Side-chain substitutions in a nanobody against an archaeal flagella cluster protein

The target was the flagella cluster protein from Archaea: MASVENIDEMKSYLTPREENEMTASYQNTTSIACPVCEESFDYLVVCKRPETSLSLGKVMNLCTVTNEDGRLFLFTHE

The starting binder was this nanobody, numbered sequentially along its chain: QVQLQESGGGLVQPGGSLRLSCAASGSISDINYMGWYRQTPGNQRELVATIYSFGLTNYADSLKGRFTISRENAENTVYLQMNSLKPEDTAIYYCKYLFGTPGGRLESYWGQGTQVTVSS

Backbone model:
């Protein structure tokens, strides 16, 4: 279980891709390690609402983090 | 490559405090991840606390509030402040340095470990 702080700072090192009213996605183009599992991740997905719909195009592993405000962050691993 | 020097371990009474230090030297990347793991006999190393060069921190939930990780980037040094120590915190504490290579692969380096003993 991860207790992660200041996760928003990571966005500055990722590449913004898609954003809508429910989520924002950022691609890991700088080979940053996932804070949960310490493996490389493909995307960071920021969930903008406490209740969120996601469409993942394929089966993948997800590492999840909740920040101090209760916002959910997902790290995708293919 | 990268070399890690750990210090600050030792013997302490329950309720006491210790501050561990780990200095990284060599070919230091701008974006890196450093932290502390601990190991008891017969068990695998477990995460204690980690910190990215840009300040993001991660703690084992059970240790949050008692342990604080911090970082001095000018000297590539991370610190672990351990307060309210308990006998179950007795372990070898290892420093880790992790970074991404240009090929997208992650590489890591480990320190030799420093013993922390909390006597009861």
């Amino acid at each position: 279980m991860a207790s992660v702080e200041n996760i928003d700072e990571m966005k500055s090192y990722l590449t913004p891709r898609e954003e809508n009213e429910m989520t924002a996605s950022y691609q890991n183009t700088t080979s940053i390690a996932c804070p949960v599992c310490e493996e490389s991740f493909d995307y960071l997905v920021v969930c903008k609402r406490p209740e969120t719909s996601l469409s993942l195009g394929k089966v993948m592993n997800l590492c999840t983090v909740t920040n101090e405000d209760g916002r959910l962050f997902l790290f995708t691993h293919e | 490559q990268v070399q890690l020097q750990e210090s600050g371990g030792g013997l302490v009474q329950p309720g006491g405090s210790l501050r561990l230090s780990c200095a990284a030297s060599g070919s230091i990347s701008d974006i890196n991840y450093m932290g502390w793991y601990r190991q008891t006999p017969g068990n695998q190393r477990e995460l204690v606390a980690t910190i990215y060069s840009f300040g993001l921190t991660n703690y084992a939930d059970s240790l949050k509030g008692r342990f604080t990780i911090s970082r001095e980037n000018a000297e590539n040094t991370v610190y672990l402040q351990m307060n309210s120590l308990k006998p179950e915190d007795t372990a070898i504490y290892y420093c880790k340095y992790l970074f991404g290579t240009p090929g997208g692969r992650l590489e890591s380096y480990w320190g030799q470990g420093t013993q922390v003993t909390v006597s009861s």

All structures and outcomes below were computed from a model and, though plausible, have not been checked by experiment.

The first design changed the binder from I to S at position 31, G to S at position 55 and K to T at position 96. Its predicted affinity was far lower than that of the starting sequence, which remained the template, the best design so far. Binder I31 had rested against target Y13, G55 had grazed target N6 and E9, and K96 had formed a salt bridge with target E38. The variant could not be placed reliably, so the loss of a hydrophobic contact and a charge pair was only a possible explanation.

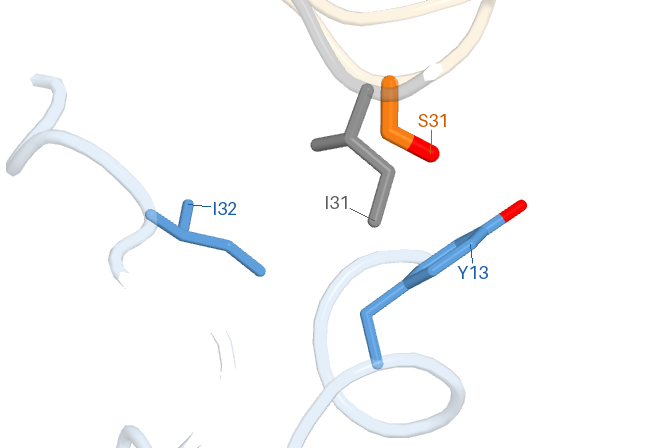
I to S at position 31, laid onto the template's pose, with the old side chain gray, the new one orange, and target Y13 and I32 blue. Each close-up shows one of several predicted models, with close polar atoms joined by dashes; the text counts only contacts that most of the models share.

Next came G to E at position 55, L to I at position 56 and G to V at position 100. The modelled interaction got much weaker, and the template was kept. Binder L56 had nestled among target V4, N6, I7 and M10, while both glycines only brushed the target. A glutamate near target E9 might have been repelled, or isoleucine might have fitted badly, but there was no trustworthy pose to check.

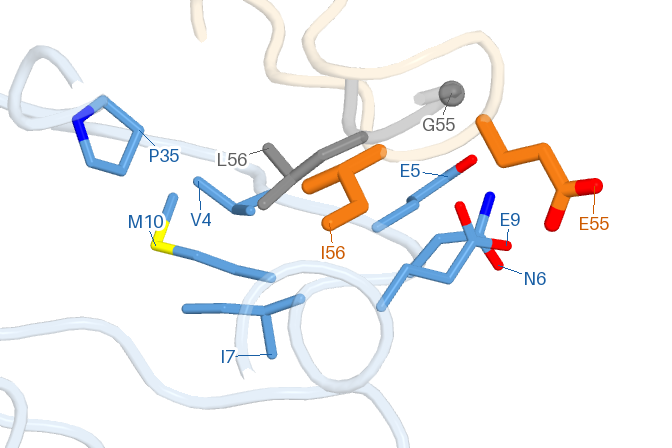
L to I at position 56 and G to E at position 55, overlaid on the template's pose near target V4, I7, E9 and M10.

A single substitution, N to V at position 58, gave a far better predicted binder and became the template. In CDR2, the asparagine had touched target V4 and hydrogen-bonded to the backbone of target S3 and P35. Valine gave up those bonds and lay against both V4 and P35, suggesting that this nonpolar spot preferred a hydrophobic partner. Elsewhere, binder Y33 moved from target E38 to I32 and A33, and binder Y52 lost touch with I32.

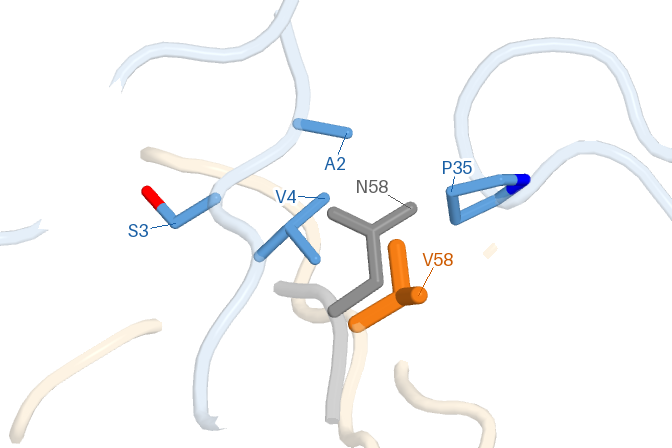
N to V at position 58, with target A2, S3, V4 and P35.

The following design combined T to K at position 57, Y to F at position 59 and L to S at position 106. Predicted affinity was higher, and all three were carried forward. Binder positions 57 and 59 kept their backbone pairing with target E5 and S3. In CDR3, L106 had leaned on target A33 and E39, whereas serine hydrogen-bonded to E39 and the backbone of target E38. A small polar residue plausibly suited that acidic stretch, although no substitution could be credited alone.

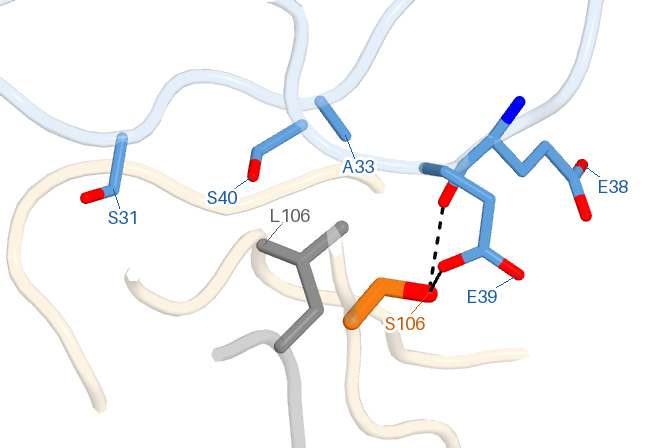
L to S at position 106, beside target A33, E38, E39 and S40.

Changing K to H at position 57 was predicted to destabilize the complex, so lysine stayed. Both residues made the same backbone hydrogen bond with target E5, while binder G104 lost its bond to target S40. Lysine's positive charge may have suited the neighbourhood of E5 better than a mostly neutral histidine, but the local contacts did not explain the difference.

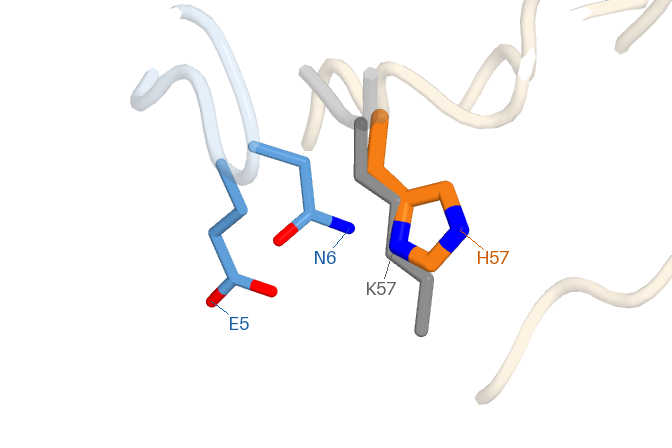
K to H at position 57, next to target E5 and N6.

With S to P at position 106, the design was a poorer predicted binder and was set aside. Proline touched target A33 and E39 but lost the serine's hydrogen bonds to target E38 and E39. Binder Y52 and T101 also lost contacts. Because proline has neither a hydroxyl nor a backbone NH, the result supported a role for hydrogen bonding here, though its rigid ring could also have disturbed the loop.

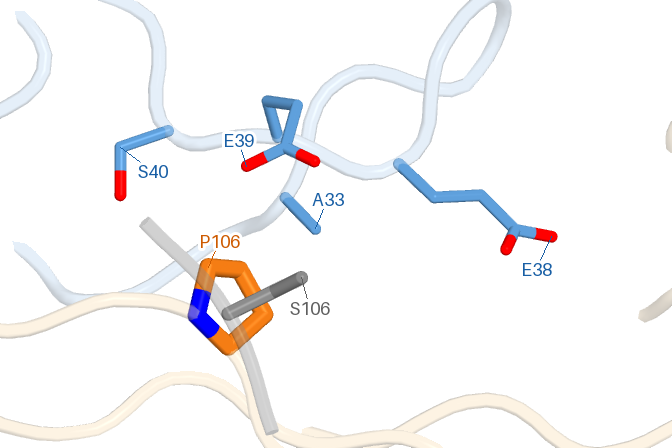
S to P at position 106, with target A33, E38, E39 and S40.

Substituting F to L at position 54 was predicted to be strongly deleterious and was not adopted. The phenylalanine had spanned target E9, M10 and Y13, on a helix, and target I32, on a loop. Leucine reached Y13, T30 and I32 instead, and the binder shifted, separating its I31 from target Y13 and its Y37 from target E38. The broad aromatic ring seemed to bridge helix and loop in a way leucine could not.

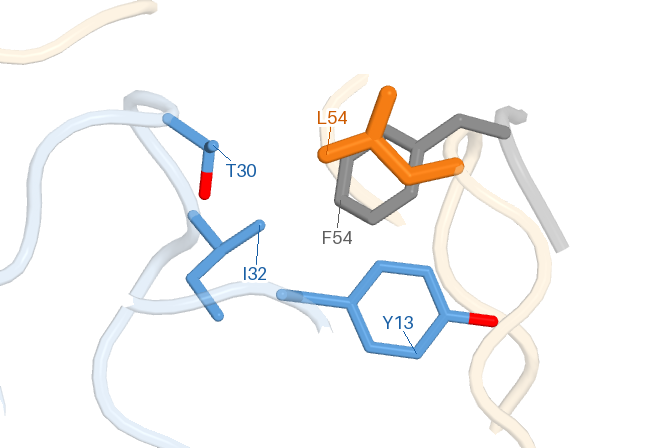
F to L at position 54, with the old binder laid onto the new pose beside target Y13, T30 and I32.

The modelled interaction got stronger with L to G at position 98, and this design became the template. The CDR3 leucine had pressed against target E38, whereas glycine made no lasting contact. Other binder residues gained, however: Y33 met target A33, Y52 hydrogen-bonded to the backbone of target C34, and V58 met target P35. Removing a bulky nonpolar group beside a charged residue may have let the surrounding interface settle more closely.

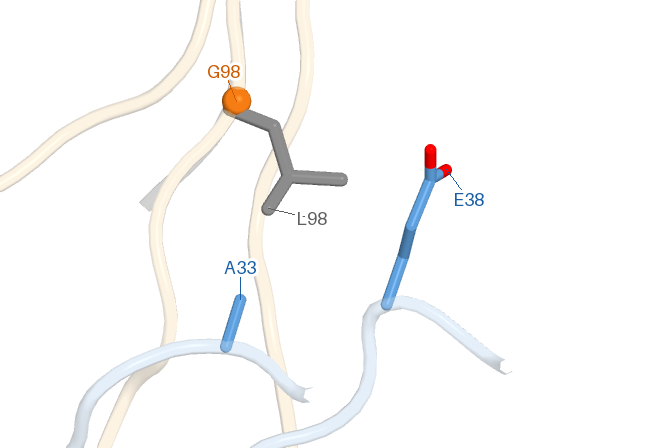
L to G at position 98, near target A33 and E38.

On this template, F to I at position 54 made predicted affinity much lower, and phenylalanine was retained. Isoleucine kept contact with target Y13 and I32 and added a backbone hydrogen bond to Y13, but it no longer reached target E9 or M10. Binder I31 again parted from Y13. As with leucine, a smaller aliphatic side chain apparently covered too little of the helix.

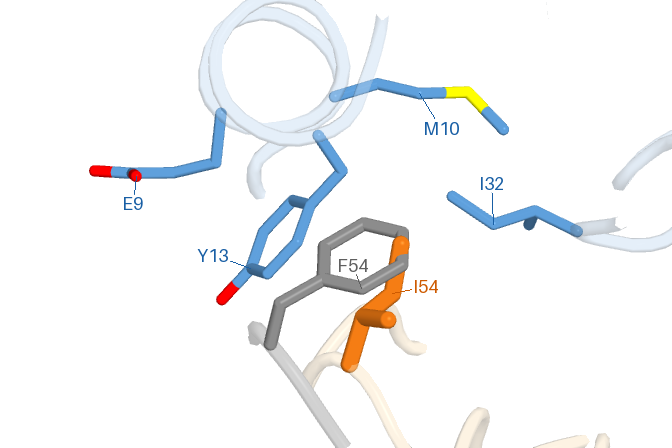
F to I at position 54, with target E9, M10, Y13 and I32.

Together, G to N at position 55, F to T at position 59 and G to R at position 100 were predicted to destabilize the complex greatly, and none was kept. Position 55 held its backbone bond to target N6. Arginine added hydrogen bonds to target S31 and contacts with target I32, A33 and S40. However, threonine lost the phenylalanine's packing against target E5, and binder Y33 lost its bond to target E38. The new contacts evidently did not offset the costs, whose source could not be isolated.

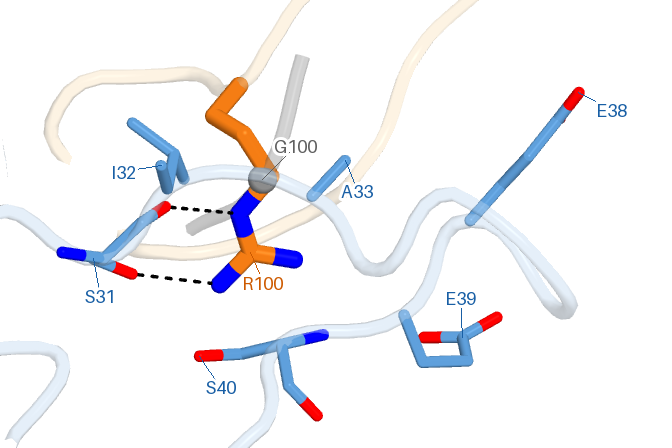
G to R at position 100, with target S31, I32, A33 and S40.

Another design carried F to I at position 54, T to Q at position 101 and G to Q at position 104. It was a far poorer predicted binder, leaving the template unchanged. Isoleucine once more missed target E9 and M10. Binder position 101 lost its backbone bond to target S40, while position 104 kept its own. The isoleucine had been very costly alone and could have explained this result, so little could be learned about the glutamines.

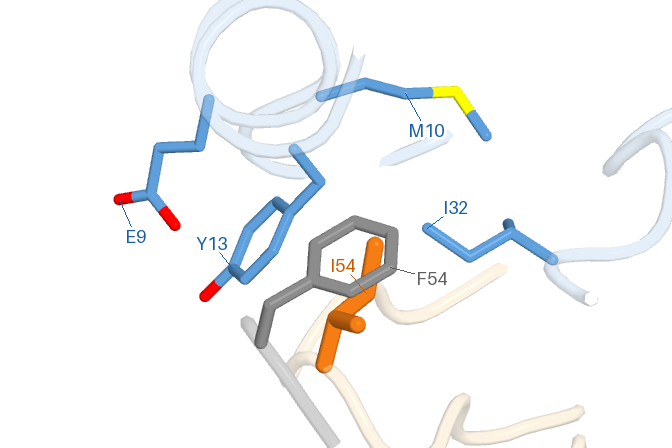
F to I at position 54, shown against target E9, M10, Y13 and I32.

The combination of I to P at position 31, L to F at position 56 and R to L at position 105 was predicted to be deleterious and was dropped. Each new residue kept its predecessor's contacts, and F56 also reached target M10. Binder Y52, however, lost its contacts with target A33 and P35 and its bond to the backbone of C34. The larger ring at position 56 might have crowded that tyrosine, though the other substitutions could have contributed.

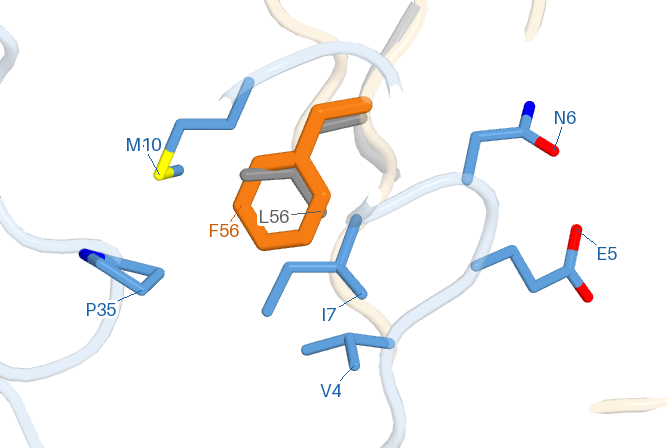
L to F at position 56, among target V4, I7, M10 and P35.

After L to H at position 56 alone, the modelled interaction got far weaker, and leucine stayed. Leucine had sat among the nonpolar target residues V4, I7 and P35. Histidine kept V4 and I7, exchanged P35 for target M10, and hydrogen-bonded to the backbone of target E5. That bond probably did not repay the cost of moving a polar ring out of water and into a hydrophobic patch.

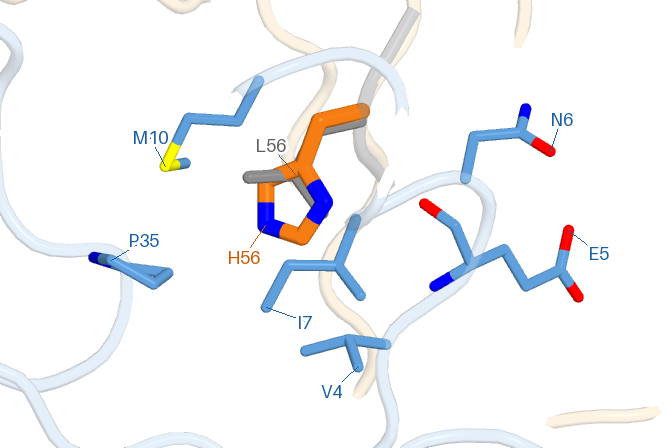
L to H at position 56, with target V4, E5, I7, M10 and P35.

A design with I to L at position 31, L to N at position 56 and R to E at position 105 had much lower predicted affinity and was discarded. In the template, I31 touched target Y13 and I32, L56 filled the hydrophobic patch, and R105 bonded through its backbone to target S40. No dependable pose emerged for the variant. A polar residue at position 56, or a negative charge near target E38 and E39, offered plausible but unconfirmed causes.

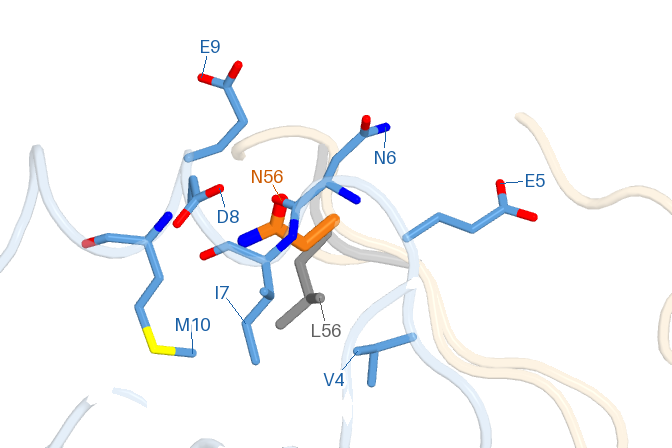
L to N at position 56, superimposed on the template's pose near target V4, I7 and M10.

Y to R at position 33, F to W at position 54 and F to N at position 59 were jointly predicted to be highly deleterious, and the template stood. Arginine replaced the tyrosine's hydrogen bond to target E38 with a salt bridge but lost target A33. Tryptophan lost target E9, and asparagine traded packing against target E5 for a hydrogen bond. Binder I31 and Y52 also lost contacts, hinting that the added polar bonds came at the expense of overall fit.

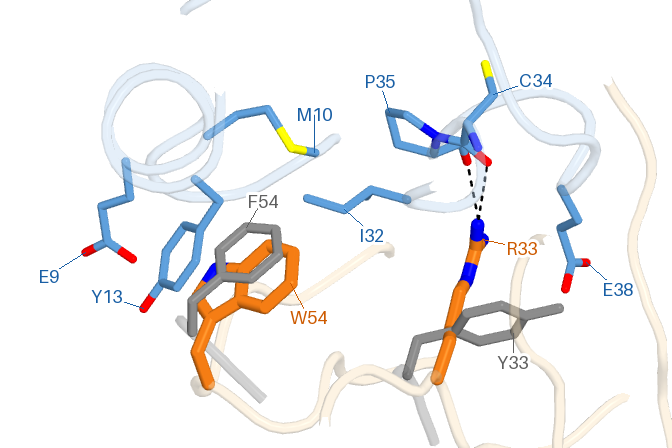
F to W at position 54 and Y to R at position 33, with target M10, Y13, I32, P35 and E38.

The next design altered adjacent residues: L to A at position 56, K to P at position 57 and V to N at position 58. It was predicted to destabilize the complex severely and was not carried forward. Alanine made a backbone bond to target E9 but left target V4, I7 and P35. Proline stayed paired with target E5, and asparagine returned to hydrogen-bonding with the backbone of P35. Lost hydrophobic packing was a likely cause, consistent with the earlier single substitutions at positions 56 and 58.

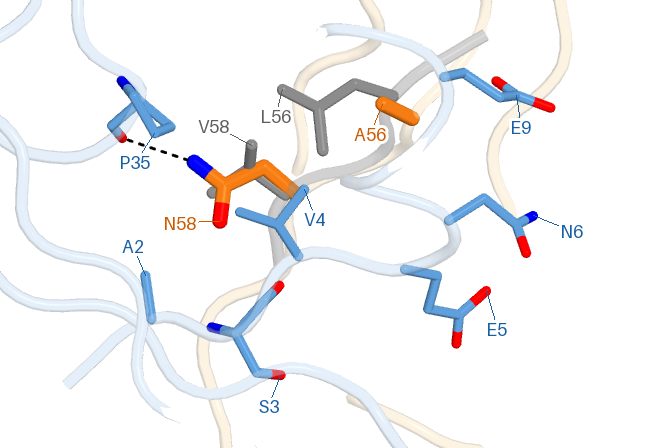
L to A at position 56 and V to N at position 58, near target V4, E5, E9 and P35.

Y to V at position 52 produced a much poorer predicted binder, so tyrosine remained. It had lain against target I32, A33 and P35 and hydrogen-bonded to the backbone of A33 and C34. Valine made no persistent contact, presumably because it was too short. Binder Y33 and Y37 also lost their bonds to target E38, suggesting that Y52 helped position the whole target loop.

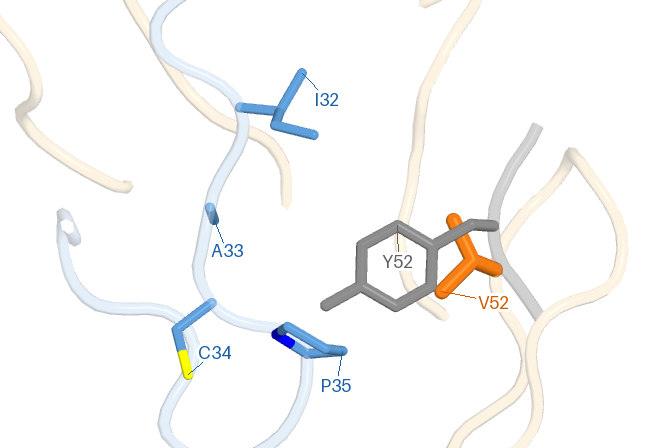
Y to V at position 52, with target I32, A33, C34 and P35.

The substitution G to A at position 103 was predicted to be neutral, and the template was left as it was. Glycine and alanine both only skimmed target S40, so the added methyl group probably had little to engage or obstruct.

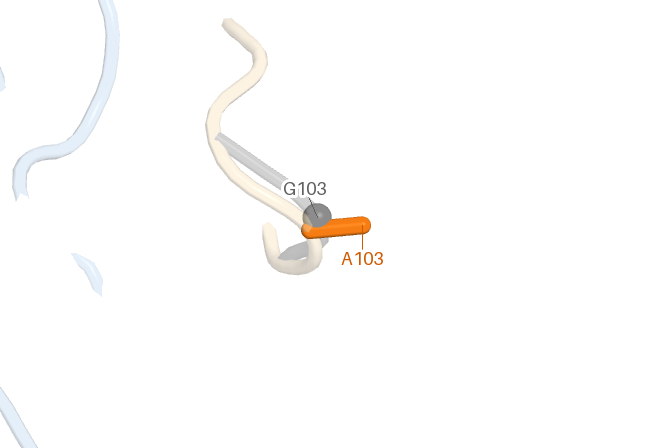
G to A at position 103, with no target residue close enough to be drawn.

The best design overall was the template reached with L to G at position 98. It also carried T to K at position 57, N to V at position 58, Y to F at position 59 and L to S at position 106. Its predicted affinity was far higher than that of the starting nanobody, and its interface was modelled with confidence.

Its sequence was: QVQLQESGGGLVQPGGSLRLSCAASGSISDINYMGWYRQTPGNQRELVATIYSFGLKVFADSLKGRFTISRENAENTVYLQMNSLKPEDTAIYYCKYGFGTPGGRSESYWGQGTQVTVSS

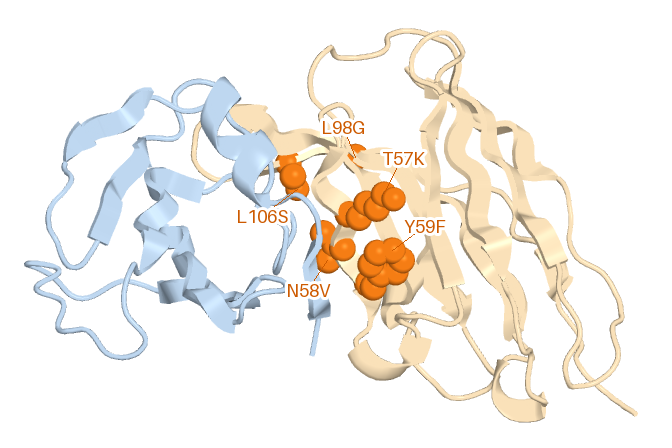
The final complex, with the target pale blue, the binder pale orange and the side chains that differ from the start as orange spheres.

Against this target, the predictions favored an interface built around the binder's CDR2. They preferred tyrosine at position 52 to reach the target loop from I32 to P35, and phenylalanine at position 54 to join that loop to the helix bearing M10 and Y13. Moderately sized hydrophobic residues, leucine at position 56 and valine at position 58, suited the patch formed by target V4, I7 and P35. Binder K57 and F59 paired through their backbones with target E5 and S3, and lysine was preferred to histidine.

Around target E38, E39 and S40, the predictions favored polar partners and little bulk. Binder Y33, Y37 and K96 engaged E38, although none was tested alone, and the CDR3 backbone bonded to S40. Glycine was preferred to leucine at position 98, and a hydrogen-bonding serine to proline at position 106.

The predictions argued against replacing the aromatic rings at positions 52 and 54 with smaller aliphatic groups, and against polar residues at positions 56 and 58. They also cautioned against pursuing extra contacts for their own sake: several designs gained hydrogen bonds while losing predicted affinity, whereas removing the side chain at position 98 strengthened the modelled interaction.